# Fitting a nanobody to a MaoC-like dehydratase domain

This site asks a binder to handle several kinds of chemistry at once. Aromatic and aliphatic side chains lie among polar amides and histidines, spread over helices, loops and strands. Covering the oily parts can pay, but any polar group buried along the way gives up water and needs a new partner.

The target is the N-terminal MaoC-like dehydratase domain-containing protein from Virgibacillus dokdonensis, possibly just one domain of it. All structures and binding effects here come from computation, so none should be taken as a laboratory measurement.

Target sequence: MRYRQQIKLTNAWIKRYAQSIGAPLQQKNNAFIAPSTMPTIFWQCFPNPPLHNCVVIHGSQQFIYSKPLVSGMVLDCELTLVKRKKLDTYTFFVFELTCKYNNCICVVSTITLKQVGVSTEVKSNK

Starting nanobody: EVQLLESGGGLVQPGGSLRLSCAASGRISDFNKVAWFRQAPGKERELVSEIAIGDIIYYADSVKGRFTISRDNSKNTLYLQMNSLKPEDTAVYYCNAQRFRRGVLRAYWGQGTLVTVSS

Predicted complex (target, then binder):
């Protein structure tokens, strides 16, 4: 399974992410430099139907950078499901994320997720 | 605990319009995704549209060009503008929000609002 998305890195988004992880905000030439861990959240930019009803734990993340990410970039990203393994108590997912800018790879990330349950619903008036 | 409450459903003729609202008890800007799902009788619940992290918007092919998702963070409200409605849009529409905290993604659902498109 393969999903494609354009991801625009805005000043506001990079600021918010940096604040959420307690990282200093780095800037050059009126553009913010995204913290190196920021691709960790990009998998959530994709419509992932198998995960919409799930309780999911982020397991691990690996990054291979060729070029830093900066605000103003519109990234051409591809999320590929590399592995799906059902175990006794959970389902294990491995995704590969490739982010390109101007047809050049900036970062390749491997993302491990563990589905441990289904989403709870607010109880209805039924 | 997060509570979501949908409103704006009803009976409408084919070609008509409706606007759905979803009020959140928490700050809607704290969610990584906010979405509309629908469930027609005898069918599984399906994703209609979402606003994902990074303000990235998705529409299902069946509604693209007819439906518009939006949100107003100051009012903690998610909207779905539905135009050119068809009988196959008849369903219970659900608000959904996802929040990622401390490495855990959880989803929250509203109770639903019924939309009926019929002559």
């Amino acid at each position: 399974m393969r999903y494609r998305q354009q991801i625009k890195l805005t000043n506001a988004w990079i600021k918010r992410y940096a604040q959420s992880i307690g990282a200093p905000l780095q800037q050059k030439n009126n553009a913010f430099i995204a913290p190196s861990t920021m691709p960790t959240i990009f998998w959530q930019c994709f419509p992932n139907p198998p995960l919409h009803n799930c309780v999911v734990i982020h397991g691990s993340q690996q990054f291979i950078y060729s070029k830093p990410l900066v605000s103003g970039m519109v990234l051409d990203c591809e999320l590929t499901l590399v592995k799906r393994k059902k175990l006794d108590t959970y389902t294990f997912f491995v995704f590969e994320l490739t982010c390109k800018y101007n047809n050049c790879i900036c970062v390749v990330s491997t993302i491990t997720l563990k589905q441990v349950g289904v989403s709870t619903e607010v109880k209805s008036n039924k | 605990e997060v509570q979501l409450l949908e409103s704006g459903g009803g009976l409408v003729q084919p070609g008509g319009s409706l606007r759905l609202s979803c009020a959140a008890s928490g700050r809607i800007s704290d969610f990584n995704k906010v979405a509309w799902f629908r469930q027609a009788p005898g069918k599984e619940r399906e994703l209609v549209s979402e606003i994902a992290i990074g303000d990235i918007i998705y529409y299902a092919d069946s509604v693209k060009g007819r439906f518009t998702i939006s949100r107003d963070n100051s009012k903690n409200t998610l909207y779905l503008q539905m135009n050119s409605l068809k009988p196959e849009d008849t369903a219970v529409y659900y608000c959904n929000a996802q929040r990622f905290r401390r490495g855990v993604l959880r989803a929250y659902w509203g109770q639903g609002t019924l939309v009926t498109v019929s002559s």

Numbering runs sequentially along each chain and follows no antibody scheme. Every replacement is in the nanobody, and each candidate is made from and compared with the template, meaning the best design so far.

In the starting model, CDR1 hydrogen-bonds to target Q44 and the backbone of target F46. CDR2 covers the area around target C45 and P47, while CDR3 forms backbone hydrogen bonds with target strand residues V56 and H58.

## Around target P47 and Q44

E50→R + Y58→L is predicted to weaken binding severely. Both original CDR2 residues rest against target P47, and the candidate has no reliable bound arrangement. Reversing a charge and removing an aromatic ring could each disturb this patch, but their effects cannot be separated here.

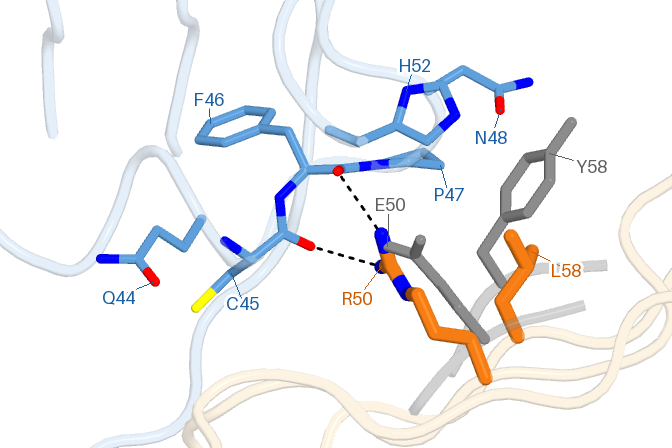
E50→R + Y58→L near target C45, F46 and P47, with old side chains in gray, new ones in orange and target residues in blue. Only one of the repeated predictions is pictured each time, with dashes for its possible hydrogen bonds; some don't hold up in repeat predictions, and the text doesn't count them.

Y58→W + F100→W is predicted to strengthen binding and becomes the template. Binder W58 keeps the contact with target P47 and also reaches target Y3. In CDR3, F100 lies against target Q44 and H58, whereas W100 meets target W43 and hydrogen-bonds to Q44. Tryptophan offers a broader ring and an NH donor, which may suit both spots, though neither replacement can claim the gain alone.

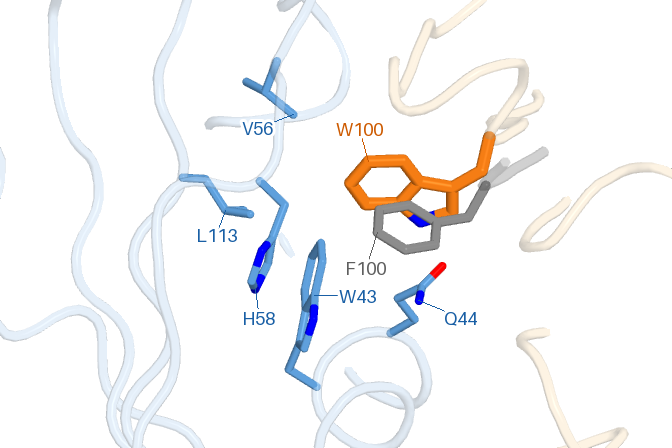
The F100→W replacement with target W43, Q44, V56 and H58.

## The far side of CDR3

With L105→F, binding is predicted to weaken sharply. Like leucine, phenylalanine contacts target V56 and hydrogen-bonds to its backbone, and it adds a contact with target W43. However, binder W100 loses its hydrogen bond to target Q44, and binder W58 leaves target Y3. The rigid ring may be accommodated only by shifting the rest of the interface.

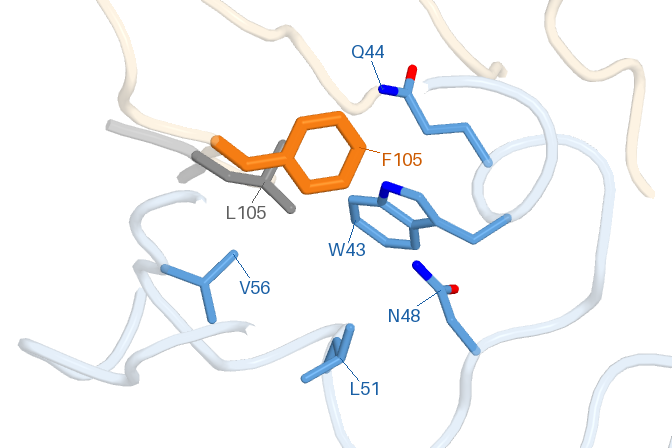
L105→F beside target W43, L51 and V56.

Y108→D is predicted to weaken binding. This CDR3 tyrosine only grazes target V122, and aspartate finds no lasting partner. Elsewhere, binder Q98 trades its hydrogen bond with target N48 for one to the target H52 backbone, and binder V104 leaves target I57. A short, charged side chain may alter how the loop sits, since the direct contact explains little.

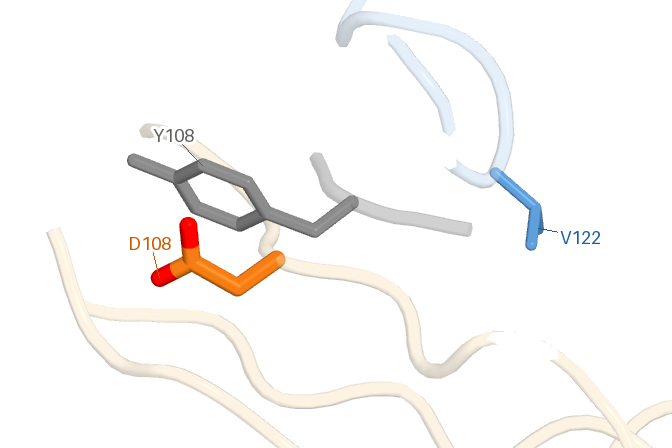
Y108→D shown with target V122.

The prediction for A107→F is weaker binding. The CDR3 alanine touches target H52, and its backbone hydrogen-bonds to target S119. Phenylalanine spreads over target L51, H52 and C54, but that bond disappears, as do the binder's Q98 and W100 hydrogen bonds to target N48 and Q44. The added nonpolar contact apparently fails to repay the disturbance.

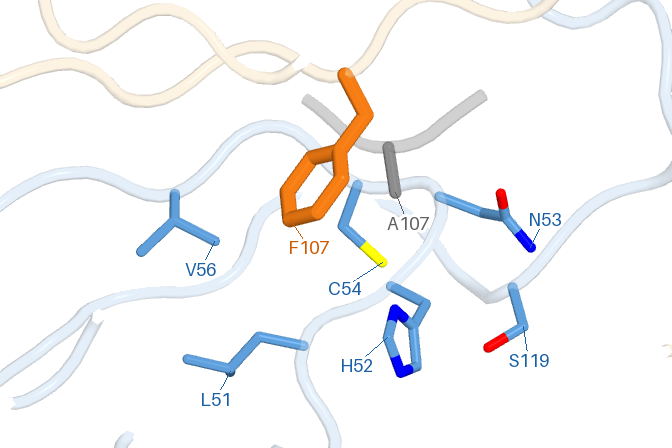
A107→F among target L51, H52, C54 and S119.

## CDR2 and CDR1 beside the target helix

E50→W is predicted to weaken binding drastically. Glutamate sits against target P47, and with tryptophan the model cannot place the nanobody dependably. This time the loss belongs to position 50 alone. Both arginine and tryptophan are larger and lack the negative charge, so crowding or charge could be responsible.

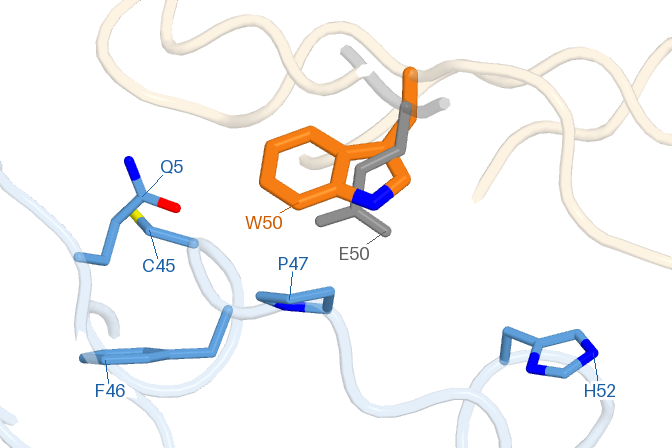
E50→W near target C45, F46, P47 and H52.

For N32→G, binding is predicted to weaken greatly. In the template this CDR1 asparagine only brushes target Q44, and glycine makes no stable contact. The binder also loses its contacts from W58 to target Y3, Q98 to target N48 and V104 to target I57. So light a touch hardly explains the drop, and glycine may instead loosen the loop.

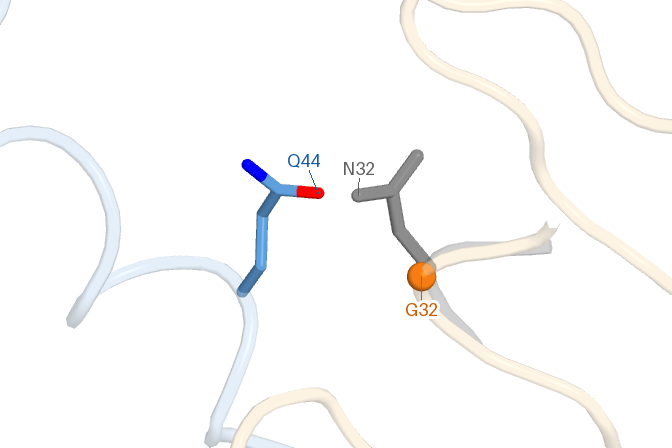
N32→G next to target Q44.

## CDR3 along the target strand

R106→T + A107→G is predicted to weaken binding. Binder R106 lies against target V55, and A107 engages target H52 and S119, but neither new residue holds on to the target. Shortening the arginine and removing the alanine methyl both take away packing surface, while glycine adds flexibility. Either replacement could carry the cost.

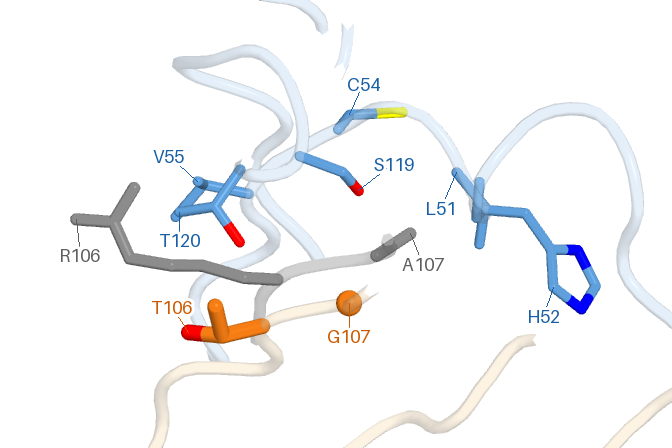
R106→T + A107→G with target H52, V55 and S119.

L105→M leaves predicted binding about the same, so leucine stays. Methionine preserves the packing and backbone hydrogen bond with target V56 and also touches target L51. Taken with the phenylalanine result, this suggests that the position accepts an aliphatic or flexible chain more readily than a rigid ring.

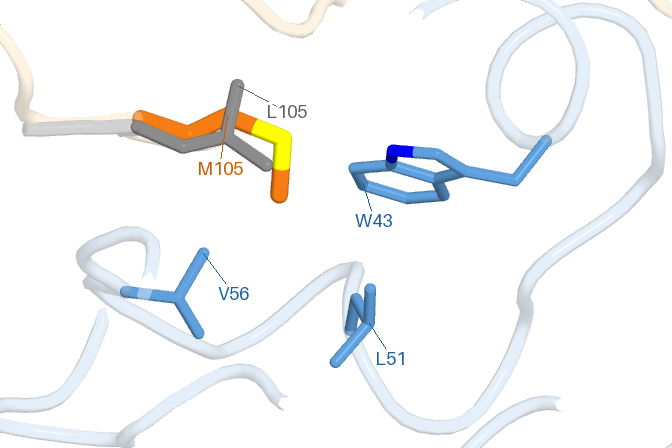
L105→M beside target W43, L51 and V56.

## The middle of CDR2 and CDR3

G54→I is predicted to strengthen binding substantially and becomes the template. The CDR2 glycine has no persistent contact, whereas isoleucine settles against target helix residues W13 and C45. No other contacts change. The likely reason is that a branched hydrocarbon covers nonpolar surface left vacant by glycine without displacing its neighbours.

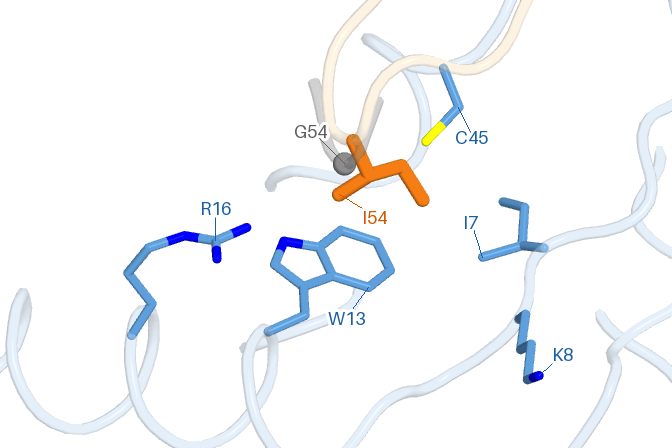
G54→I with target I7, W13, R16 and C45.

Predicted binding is essentially unchanged by W100→L, and tryptophan is retained. Binder W100 contacts target W43 and Q44 and hydrogen-bonds to Q44, while leucine barely reaches Q44. Those interactions therefore seem dispensable in this template. That hints that W58 contributed to the earlier paired gain, although Y58→W is never tested alone.

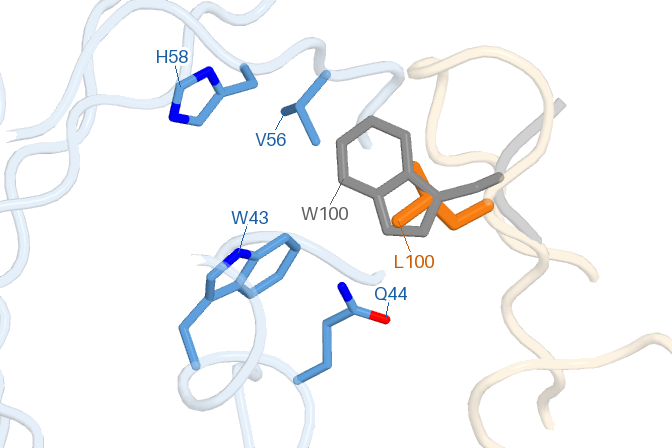
W100→L near target W43, Q44 and H58.

V104→T makes no clear difference to predicted binding and is not carried forward. Valine and threonine have similar branched shapes, and both lie against target I57, so a hydroxyl appears tolerable here. Binder N96 and Q98 pick up interactions with target H52, with no evident net benefit.

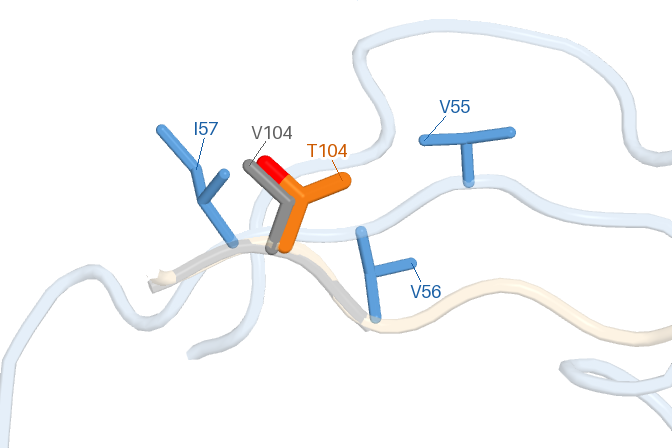
V104→T along target V55, V56 and I57.

After I54→V, predicted binding stays about level, and the template keeps isoleucine. The shorter valine still meets target W13 but loses target C45, while binder N96 gains contact with target H52. Since both branched residues perform similarly, covering W13 may be the main job of this position.

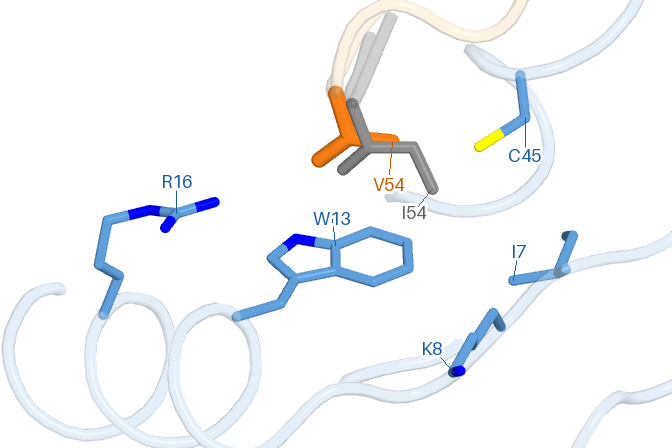
I54→V with target I7, W13 and C45.

## Both sides of the CDR3 base

Q98→N is predicted to weaken binding. Binder Q98 hydrogen-bonds to target loop residue N48, whereas asparagine makes no sustained contact, and binder W100 also stops packing against target Q44. The amide is the same but its tether is one carbon shorter, so the likely problem is reach.

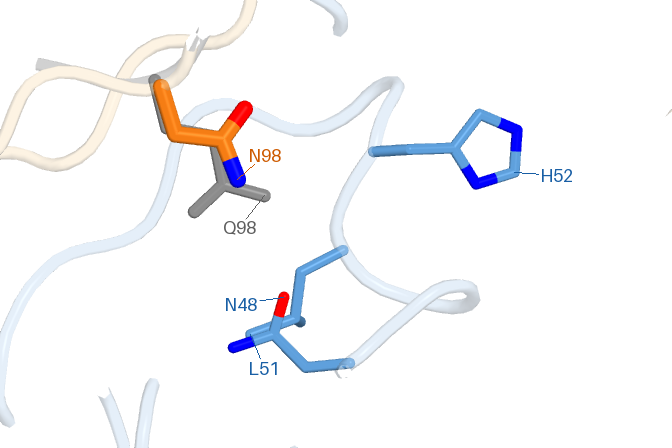
Q98→N near target N48, L51 and H52.

Y108→L has little effect on predicted binding, so tyrosine remains. Neither side chain keeps a contact with the target in this template. The aromatic ring thus seems unnecessary, and the earlier aspartate penalty may reflect its charge or its short, polar character.

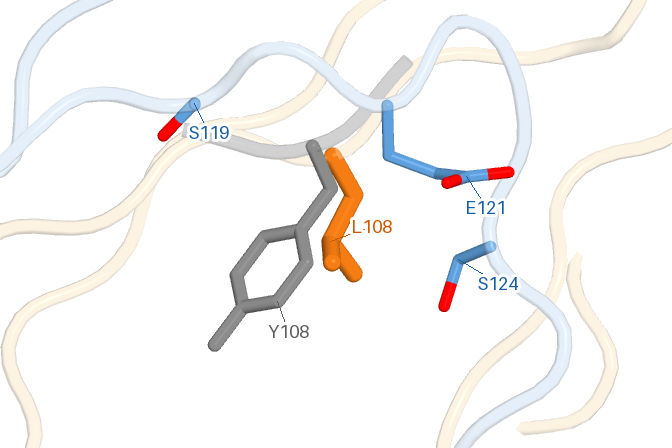
Y108→L with target S119, E121 and S124.

With N96→S, binding is predicted to strengthen, and this candidate becomes the template. Asparagine makes only glancing contact with target H52, but serine hydrogen-bonds to it. Binder Q98 now also packs against H52, and framework residues F37 and L47 meet target P49. The smaller polar side chain may let this face of the nanobody sit closer.

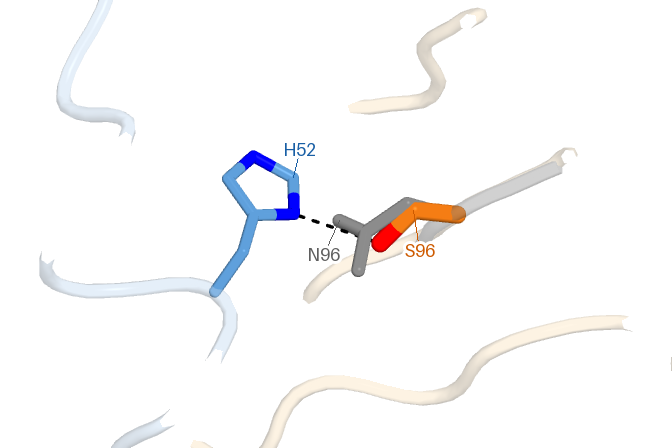
N96→S beside target H52.

R106→K is predicted to leave binding much as it is, and arginine is kept. Arginine rests on target V55, while lysine only skims target C54 and V55, and binder W100 loses its packing against target Q44. Close contact with V55 appears optional, at least when the side chain remains long and positive.

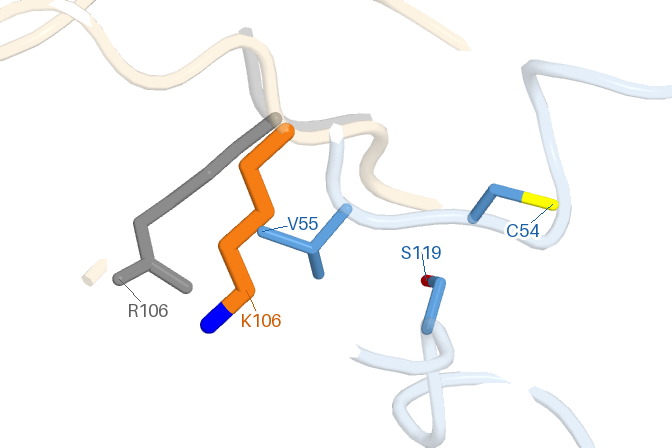
R106→K near target C54, V55 and S119.

## What this target wants

The best design overall carries G54→I + Y58→W + N96→S + F100→W. It is predicted to bind much more strongly than the starting nanobody, and its interface is modelled with confidence.

Final nanobody: EVQLLESGGGLVQPGGSLRLSCAASGRISDFNKVAWFRQAPGKERELVSEIAIIDIIWYADSVKGRFTISRDNSKNTLYLQMNSLKPEDTAVYYCSAQRWRRGVLRAYWGQGTLVTVSS

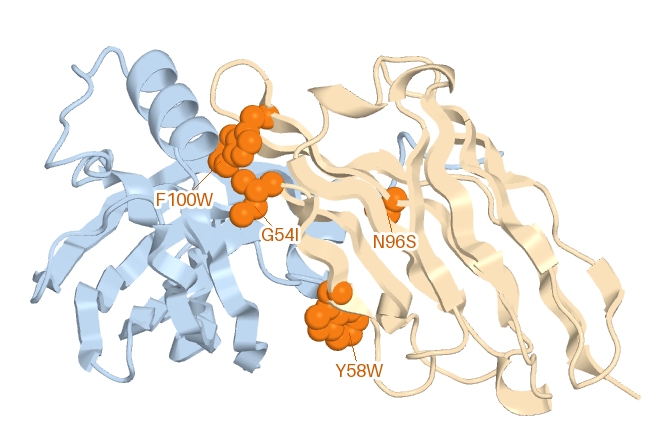
The whole final complex, with the target in pale blue, the binder in pale orange and side chains that differ from the start as orange spheres.

In CDR2, the predictions favor a branched hydrophobic residue at binder position 54 to cover target W13, with isoleucine and valine performing alike. They also favor keeping binder E50 against target P47. Binder W58 spans target Y3 and P47, though its support comes from a paired replacement.

Around target H52 and N48, the predictions favor polar groups of the right length: a small serine at binder position 96 and the longer glutamine at 98. Along the target strand, binder position 105 suits leucine or methionine, with its backbone bonded to target V56, and alanine is the best residue tried at 107. There is more freedom at the binder's other CDR3 positions, with tryptophan or leucine at 100, valine or threonine at 104, arginine or lysine at 106, and tyrosine or leucine at 108.

The predictions argue against large replacements at binder position 50, phenylalanine at 105 or 107, glycine at 32, asparagine at 98, aspartate at 108, and trimming 106 and 107 together. They favor added bulk where it covers vacant nonpolar surface while leaving the surrounding hydrogen bonds intact.